# Minibinder variants against a KTSC domain-containing protein

The target was a KTSC domain-containing protein from Pseudomonadota, and the sequence used may be just one domain of it. Its site was a helical face with neighbouring loops, where hydrophobic side chains lay among charged ones. Every statement about binding here rests on prediction, with structures and outcomes alike computed rather than measured.

Target sequence: MPSTSIREARYDPDTRILSVWFRASGLRYDYDDVPPEIYAAYKSAFSKGRFFNAFIRDHYKYRRHR

Starting minibinder, 93 residues: MSLFELIEKLFEMLMDFMDKYFELEGDKKKREKLFDSFAKEAIALLKEMIEKFPGQFTKSAKHTLELLVKMIIKYNDKYAKEFESLLNERLNQ

Structure prediction before any mutation:
């Protein structure tokens, strides 16, 4: 899936929502209930797209923003 | 190292394992050897977390470790009972 290229990610530790903007589509998706431990590891990952696909994409409820 | 940092280290170890595992496609013996080395280190790290931070595992930390163990077992279930014992007996209290 070309969605492995992530333009930007933002995390709100109070709501635990991870917002991800995909480079290919330009669309933003919001992922619910993402543990701060997962976000911290995502930030440290060399390949953020691969980390996302492995540990986030299919593990948390999400919605497209708009 | 804090509990947070040990969990981050486990993610780093798993990602490194995954990269090397991919590079060894078609080489079953080297993949098994790689997995054995990784799994022993991962188990040691989980034991360190439990020993150093008893009673300090938040719900989110437990969820995160459960995800990591599920992913590890998916590659090879050789050590599944040991991983599950650490999670079920030590972290779910």
């Amino acid at each position: 899936m070309p969605s492995t290229s992530i333009r930007e990610a933002r995390y709100d530790p109070d709501t635990r929502i991870l917002s991800v903007w995909f480079r290919a589509s330009g669309l933003r998706y919001d992922y619910d209930d993402v543990p701060p431990e997962i976000y911290a590891a995502y930030k440290s990952a060399f390949s953020k797209g691969r980390f996302f696909n492995a540990f986030i994409r299919d593990h948390y409820k999400y919605r497209r923003h708009r | 190292m804090s509990l947070f940092e040990l969990i981050e280290k486990l993610f780093e170890m798993l990602m490194d394992f995954m990269d090397k595992y991919f590079e060894l496609e078609g080489d079953k013996k080297k993949r098994e050897k790689l997995f054995d080395s990784f799994a022993k280190e991962a188990i040691a790290l989980l034991k360190e977390m439990i020993e150093k931070f008893p009673g300090q595992f938040t719900k989110s930390a437990k969820h995160t470790l459960e995800l990591l163990v599920k992913m590890i077992i998916k590659y090879n279930d050789k050590y599944a009972k040991e991983f599950e014992s650490l999670l079920n007996e030590r972290l779910n209290q």

The binder met the site with helices 1 and 3. Helix 1 ran from target P36 and E37 across I38, F51 and F55 to R50, while helix 3 lay alongside and reached target P35, H59 and Y60. Each variant was made from the parent sequence, meaning the best binder design up to that point, and compared with it.

1. E12->S/M71->R left predicted binding about the same. Binder position 12, in helix 1, had no steady target contact with either side chain. In helix 3, M71 had rested on target F55, whereas the arginine lay against target A54 and hydrogen-bonded to its backbone and to target H59. The new contacts may have offset the lost one. Neither edit was kept.

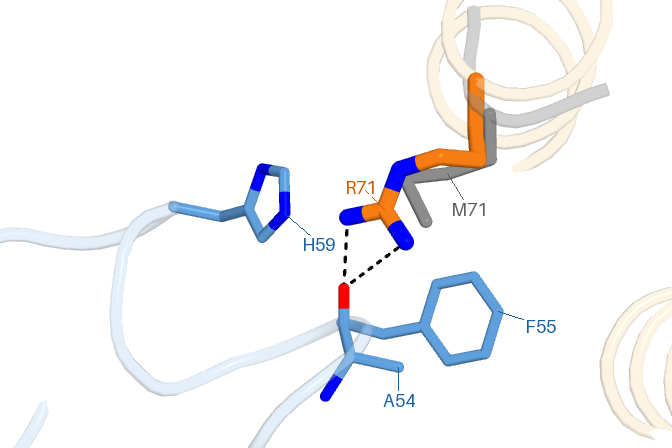
M71->R beside target A54, F55 and H59, with the old side chain gray, the new one orange and target residues blue. Here and below, any dashes link polar atoms that lie close in one sampled model; the text counts only contacts that most of the models share.

2. M15->Y gave a much poorer predicted binder. The methionine, in helix 1, had packed against target F51 and F55, and the variant could not be placed confidently on the target. A rigid, bulky ring probably did not fit where a flexible chain had.

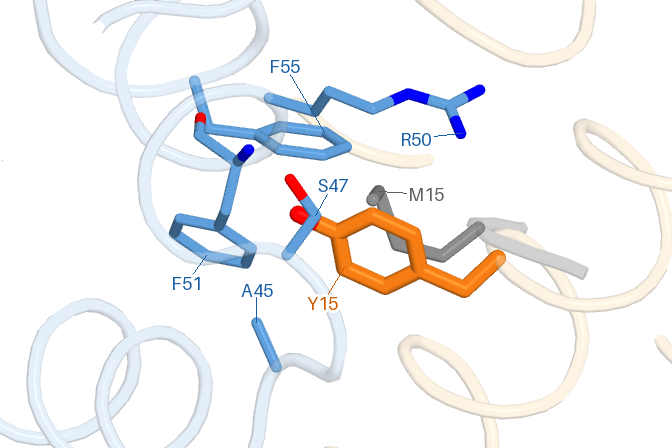
M15->Y with target R50, F51 and F55.

3. With E8->D/H63->N, computed binding went down sharply. Binder E8 in helix 1 had touched target A40, and binder H63 in helix 3 had met target P35 and hydrogen-bonded to target Y60. The shorter replacements may have lacked the reach, but no reliable pose emerged and the two effects could not be separated.

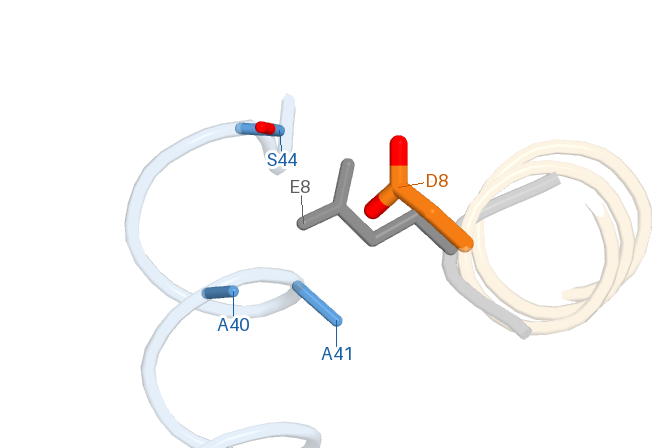
E8->D near target A40, A41 and S44.

4. I7->N made the modelled interaction much weaker. This helix 1 isoleucine had lain against target E37, and without it the binder's placement was uncertain. Glutamate has a nonpolar stem below its charge, which a small polar asparagine would probably cover poorly.

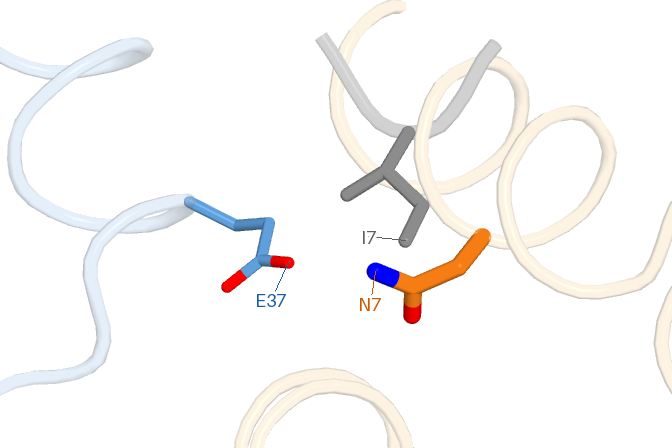
I7->N next to target E37.

5. Predicted binding was weaker for L14->W/T64->Y. Binder L14 in helix 1 had contacted target F55, and binder T64 in helix 3 had sat against target E37 and I38. Both edits added large rings, so crowding was plausible, though there was no dependable model of the complex and neither edit could be singled out.

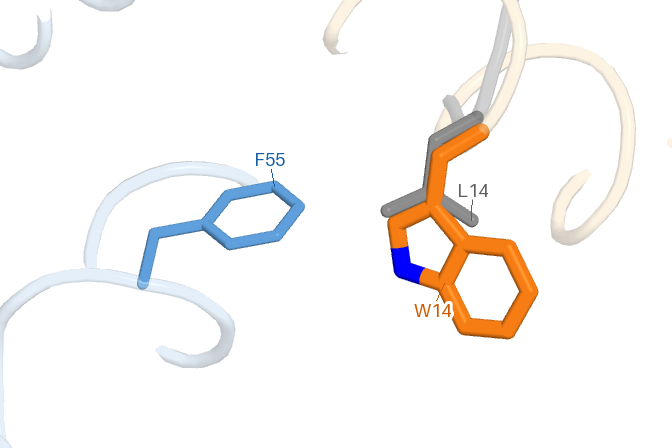
L14->W and target F55, with the variant laid onto the parent's pose.

6. H63->E made the modelled interaction much stronger. The histidine's contacts with target P35 and Y60 gave way to a salt bridge with R16, on a target strand, and binder L68 gained contact with target F55. Pairing with that positive charge was the likely benefit, something the neutral asparagine in variant 3 could not offer. This variant became the parent sequence.

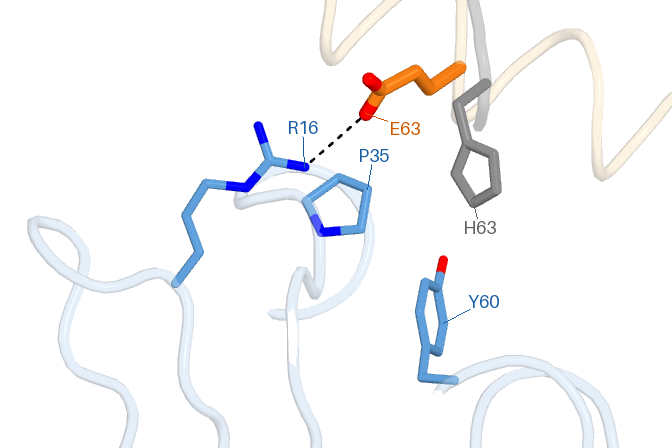
H63->E with target R16, P35 and Y60.

7. F11->Y/L67->N produced a far poorer predicted binder. Binder F11 in helix 1 had sat among target I38, A41, F51 and F55, and binder L67 in helix 3 had leaned on target H59. The variant found no convincing pose. Burying polar groups without partners is costly, which could have counted against either edit.

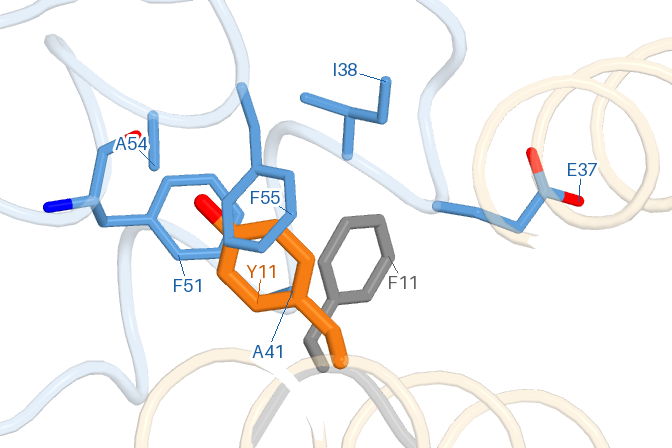
F11->Y among target I38, A41, F51 and F55, with the variant laid onto the parent's pose.

8. Computed binding went down steeply with F4->R/M18->N. In helix 1, F4 had covered target P36, E37 and A40, and M18 had touched target F55. Neither replacement held a steady contact, and the backbone of binder A61 lost a hydrogen bond to target E37. A new salt bridge between binder D16 and target R50 apparently could not make up for the combined losses.

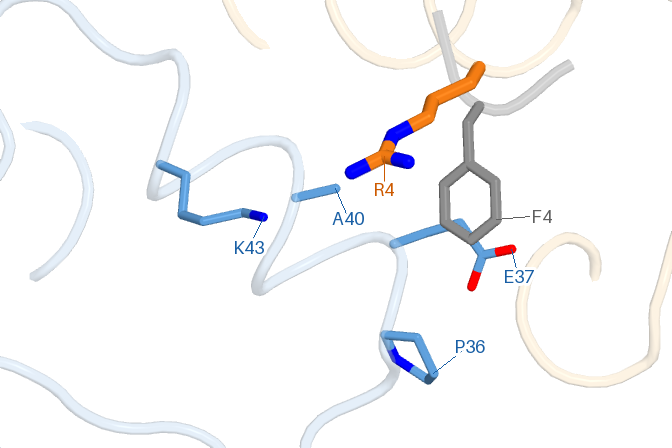
F4->R near target P36, E37 and A40.

9. For I7->K, predicted binding was much weaker. The lysine replaced packing on target E37 with a salt bridge, and the backbone of binder M15 gained a hydrogen bond to target R50. However, binder F4, E8 and S60 lost their packing on target E37, A41 and P36, respectively. As with asparagine, a close nonpolar fit seemed to matter more here than polar chemistry.

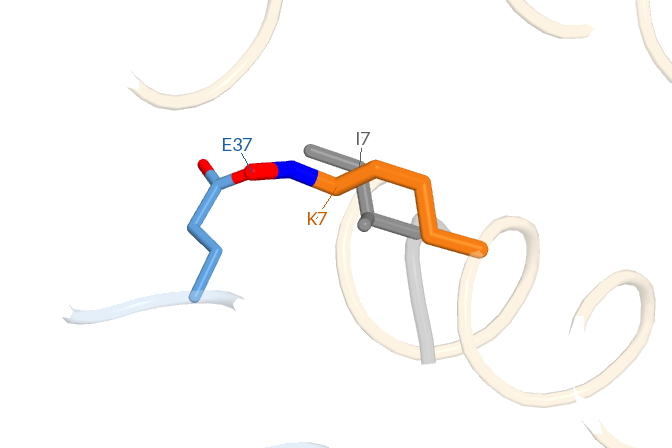
I7->K beside target E37.

10. D19->A weakened the modelled interaction greatly. The helix 1 aspartate had formed a salt bridge with target R50, which alanine only grazed. The bridge from binder E63 to target R16 also disappeared, suggesting that D19 helped position the binder as a whole.

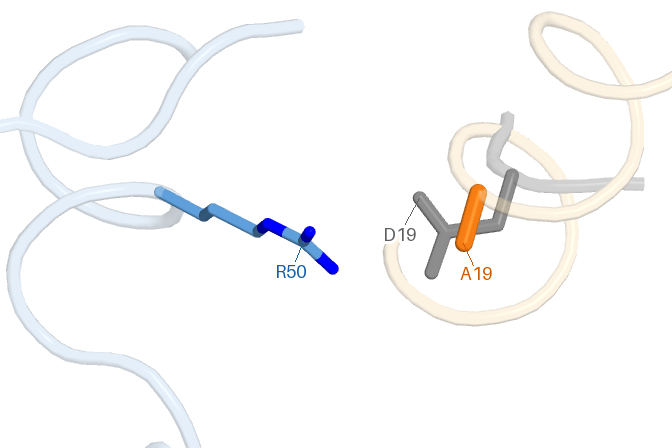
D19->A opposite target R50.

11. F11->I gave a better predicted binder. Isoleucine kept the ring's contacts with target I38, A41, F51 and F55 and added target E37. Further along helix 1, M15, M18 and F22 now reached target M1. The smaller, still hydrophobic side chain may have let the helix settle closer. The edit joined H63->E in the parent sequence.

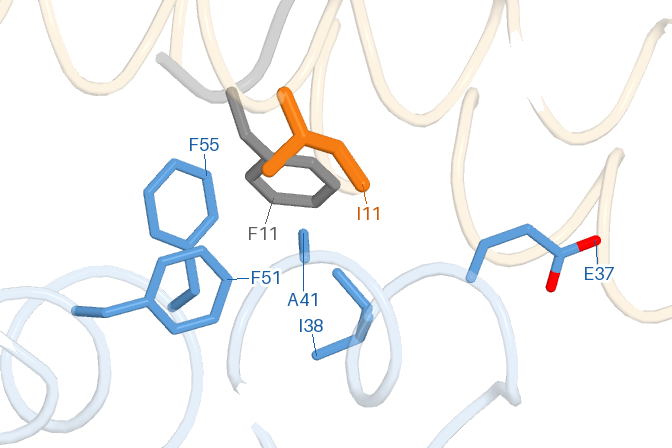
F11->I among target E37, I38, A41, F51 and F55.

12. After F22->E, computed binding was essentially unchanged. The helix 1 phenylalanine had rested on target M1 and P2, while glutamate hydrogen-bonded to the backbone of target M1. This edge of the site appeared to accept either kind of contact. The parent sequence retained F22.

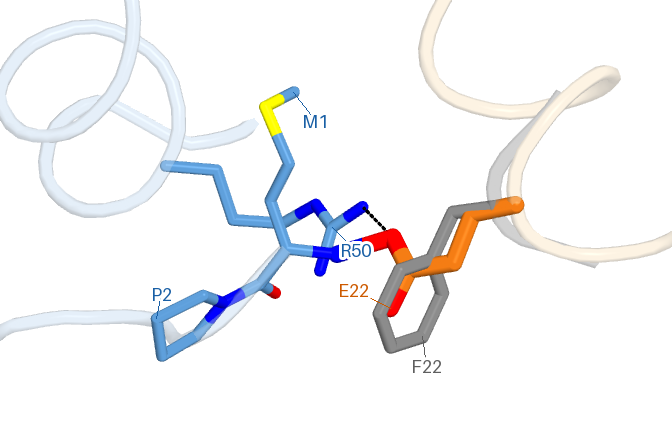
F22->E with target M1, P2 and R50.

13. T64->M made predicted binding far weaker. Threonine had fitted against target E37 and I38, and the methionine variant had no trustworthy placement. Together with the tyrosine in variant 5, this suggested little room for a larger side chain at this point on helix 3.

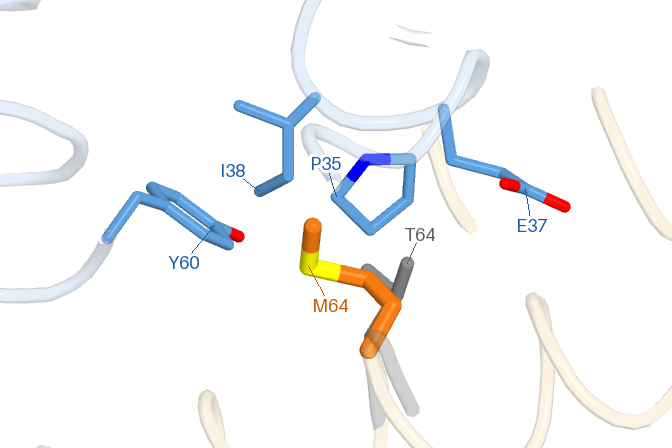
T64->M near target P35, E37, I38 and Y60, with the variant laid onto the parent's pose.

14. With M15->A, the modelled interaction got much weaker. Methionine had spanned target M1, R50, F51 and F55, of which alanine reached only F55. Since tyrosine had also fared badly, the position seemed to need both length and flexibility.

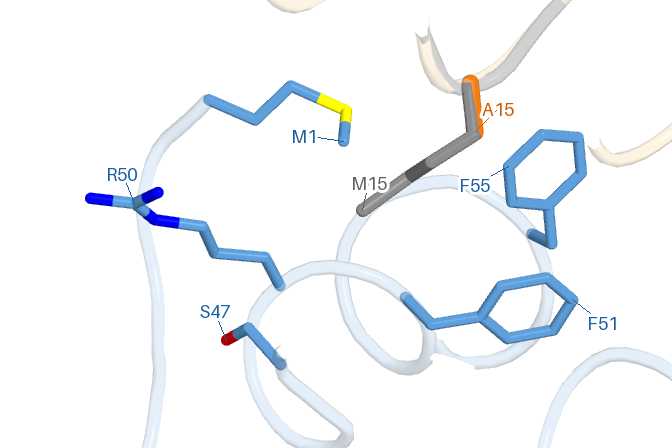
M15->A with target M1, R50, F51 and F55.

15. A61->Y sent computed binding down markedly. The helix 3 alanine had only brushed target E37. Tyrosine packed against that residue, but binder F4, I7 and E8 lost contact with target P36, E37 and A40, respectively. The ring probably gained its contact by pushing helix 1 away.

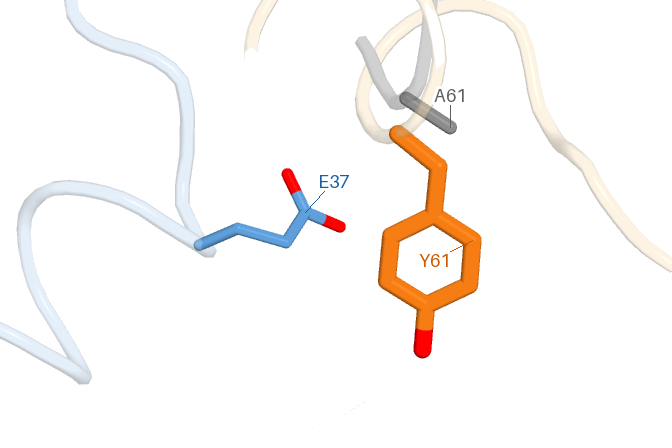
A61->Y beside target E37.

16. Predicted binding was stronger with E8->V/R90->I. Binder E8 had touched target A40 and A41, whereas valine met target E37 and A41. Binder E12 gained a hydrogen bond to target S44, and binder M71 lost contact with target H59. Position 90, in helix 4, had no steady target contact before or after. A compact nonpolar valine plausibly suited this surface, but neither edit was tested alone. Both entered the parent sequence.

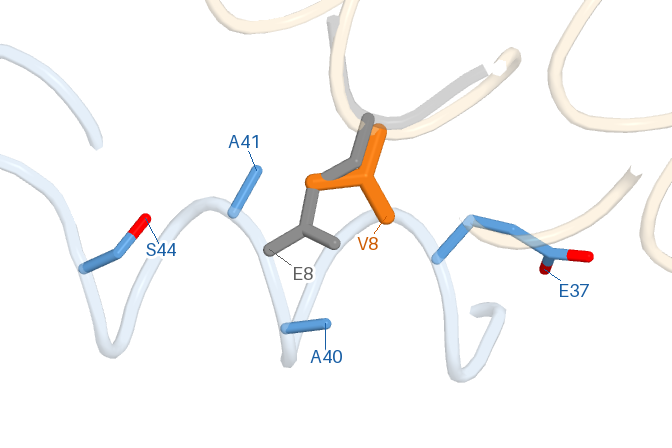
E8->V near target E37, A40, A41 and S44.

17. F4->K/I7->Y was a much poorer predicted binder. Lysine gave up the phenylalanine's hold on target P36, E37 and A40. Tyrosine still touched target E37, but binder I11 came away from target E37 and I38. Binder D19, A61 and M71 picked up contacts with target M1, E37 and H59, respectively, which evidently did not compensate. Either edit could have disturbed the seating of helix 1, and neither was kept.

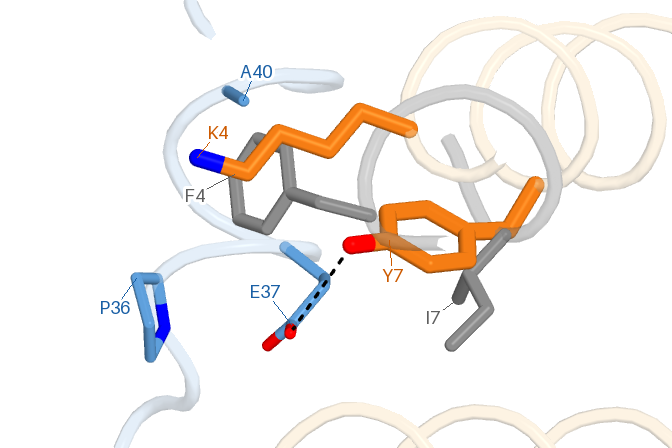
F4->K/I7->Y with target P36, E37 and A40.

The best design overall was variant 16, which carried E8->V/F11->I/H63->E/R90->I. It was a far better predicted binder than the start, and its interface was modelled with confidence.

Final sequence: MSLFELIVKLIEMLMDFMDKYFELEGDKKKREKLFDSFAKEAIALLKEMIEKFPGQFTKSAKETLELLVKMIIKYNDKYAKEFESLLNEILNQ

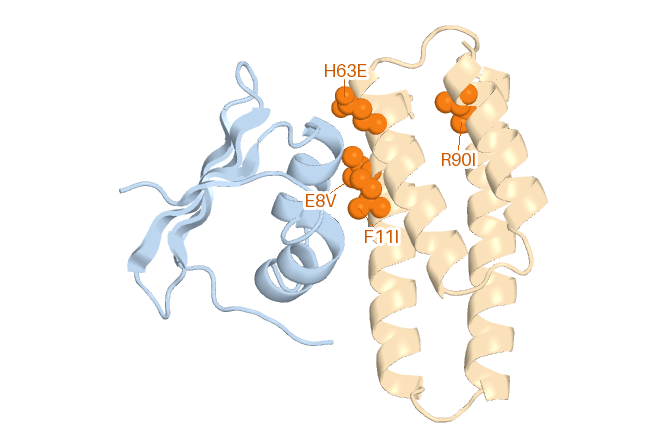
The whole final complex, with the target pale blue, the binder pale orange and side chains that differ from the start as orange spheres.

The predictions favored a hydrophobic stripe on binder helix 1, with side chains closely matched to the space available. Isoleucine outdid phenylalanine at position 11, over target I38, A41, F51 and F55. Position 15 did best with flexible methionine, and position 7 with isoleucine against target E37. Binder F4, V8, L14, M18 and L67 added nonpolar packing, although they were edited only in pairs and their individual weight remained uncertain.

Around that stripe, the predictions favored acidic binder residues at 19 and 63, facing target R50 and R16, and small ones at 61 and 64. Binder positions 22 and 71 tolerated polar replacements that made hydrogen bonds, the latter tested alongside an edit at 12. The changes to avoid, on this computed evidence, were polar or charged side chains at 7, a ring or a very short side chain at 15, loss of the acid at 19, and added bulk at 61 or 64. Positive charge at 4 was also suspect, since both arginine and lysine lost contact with the target there.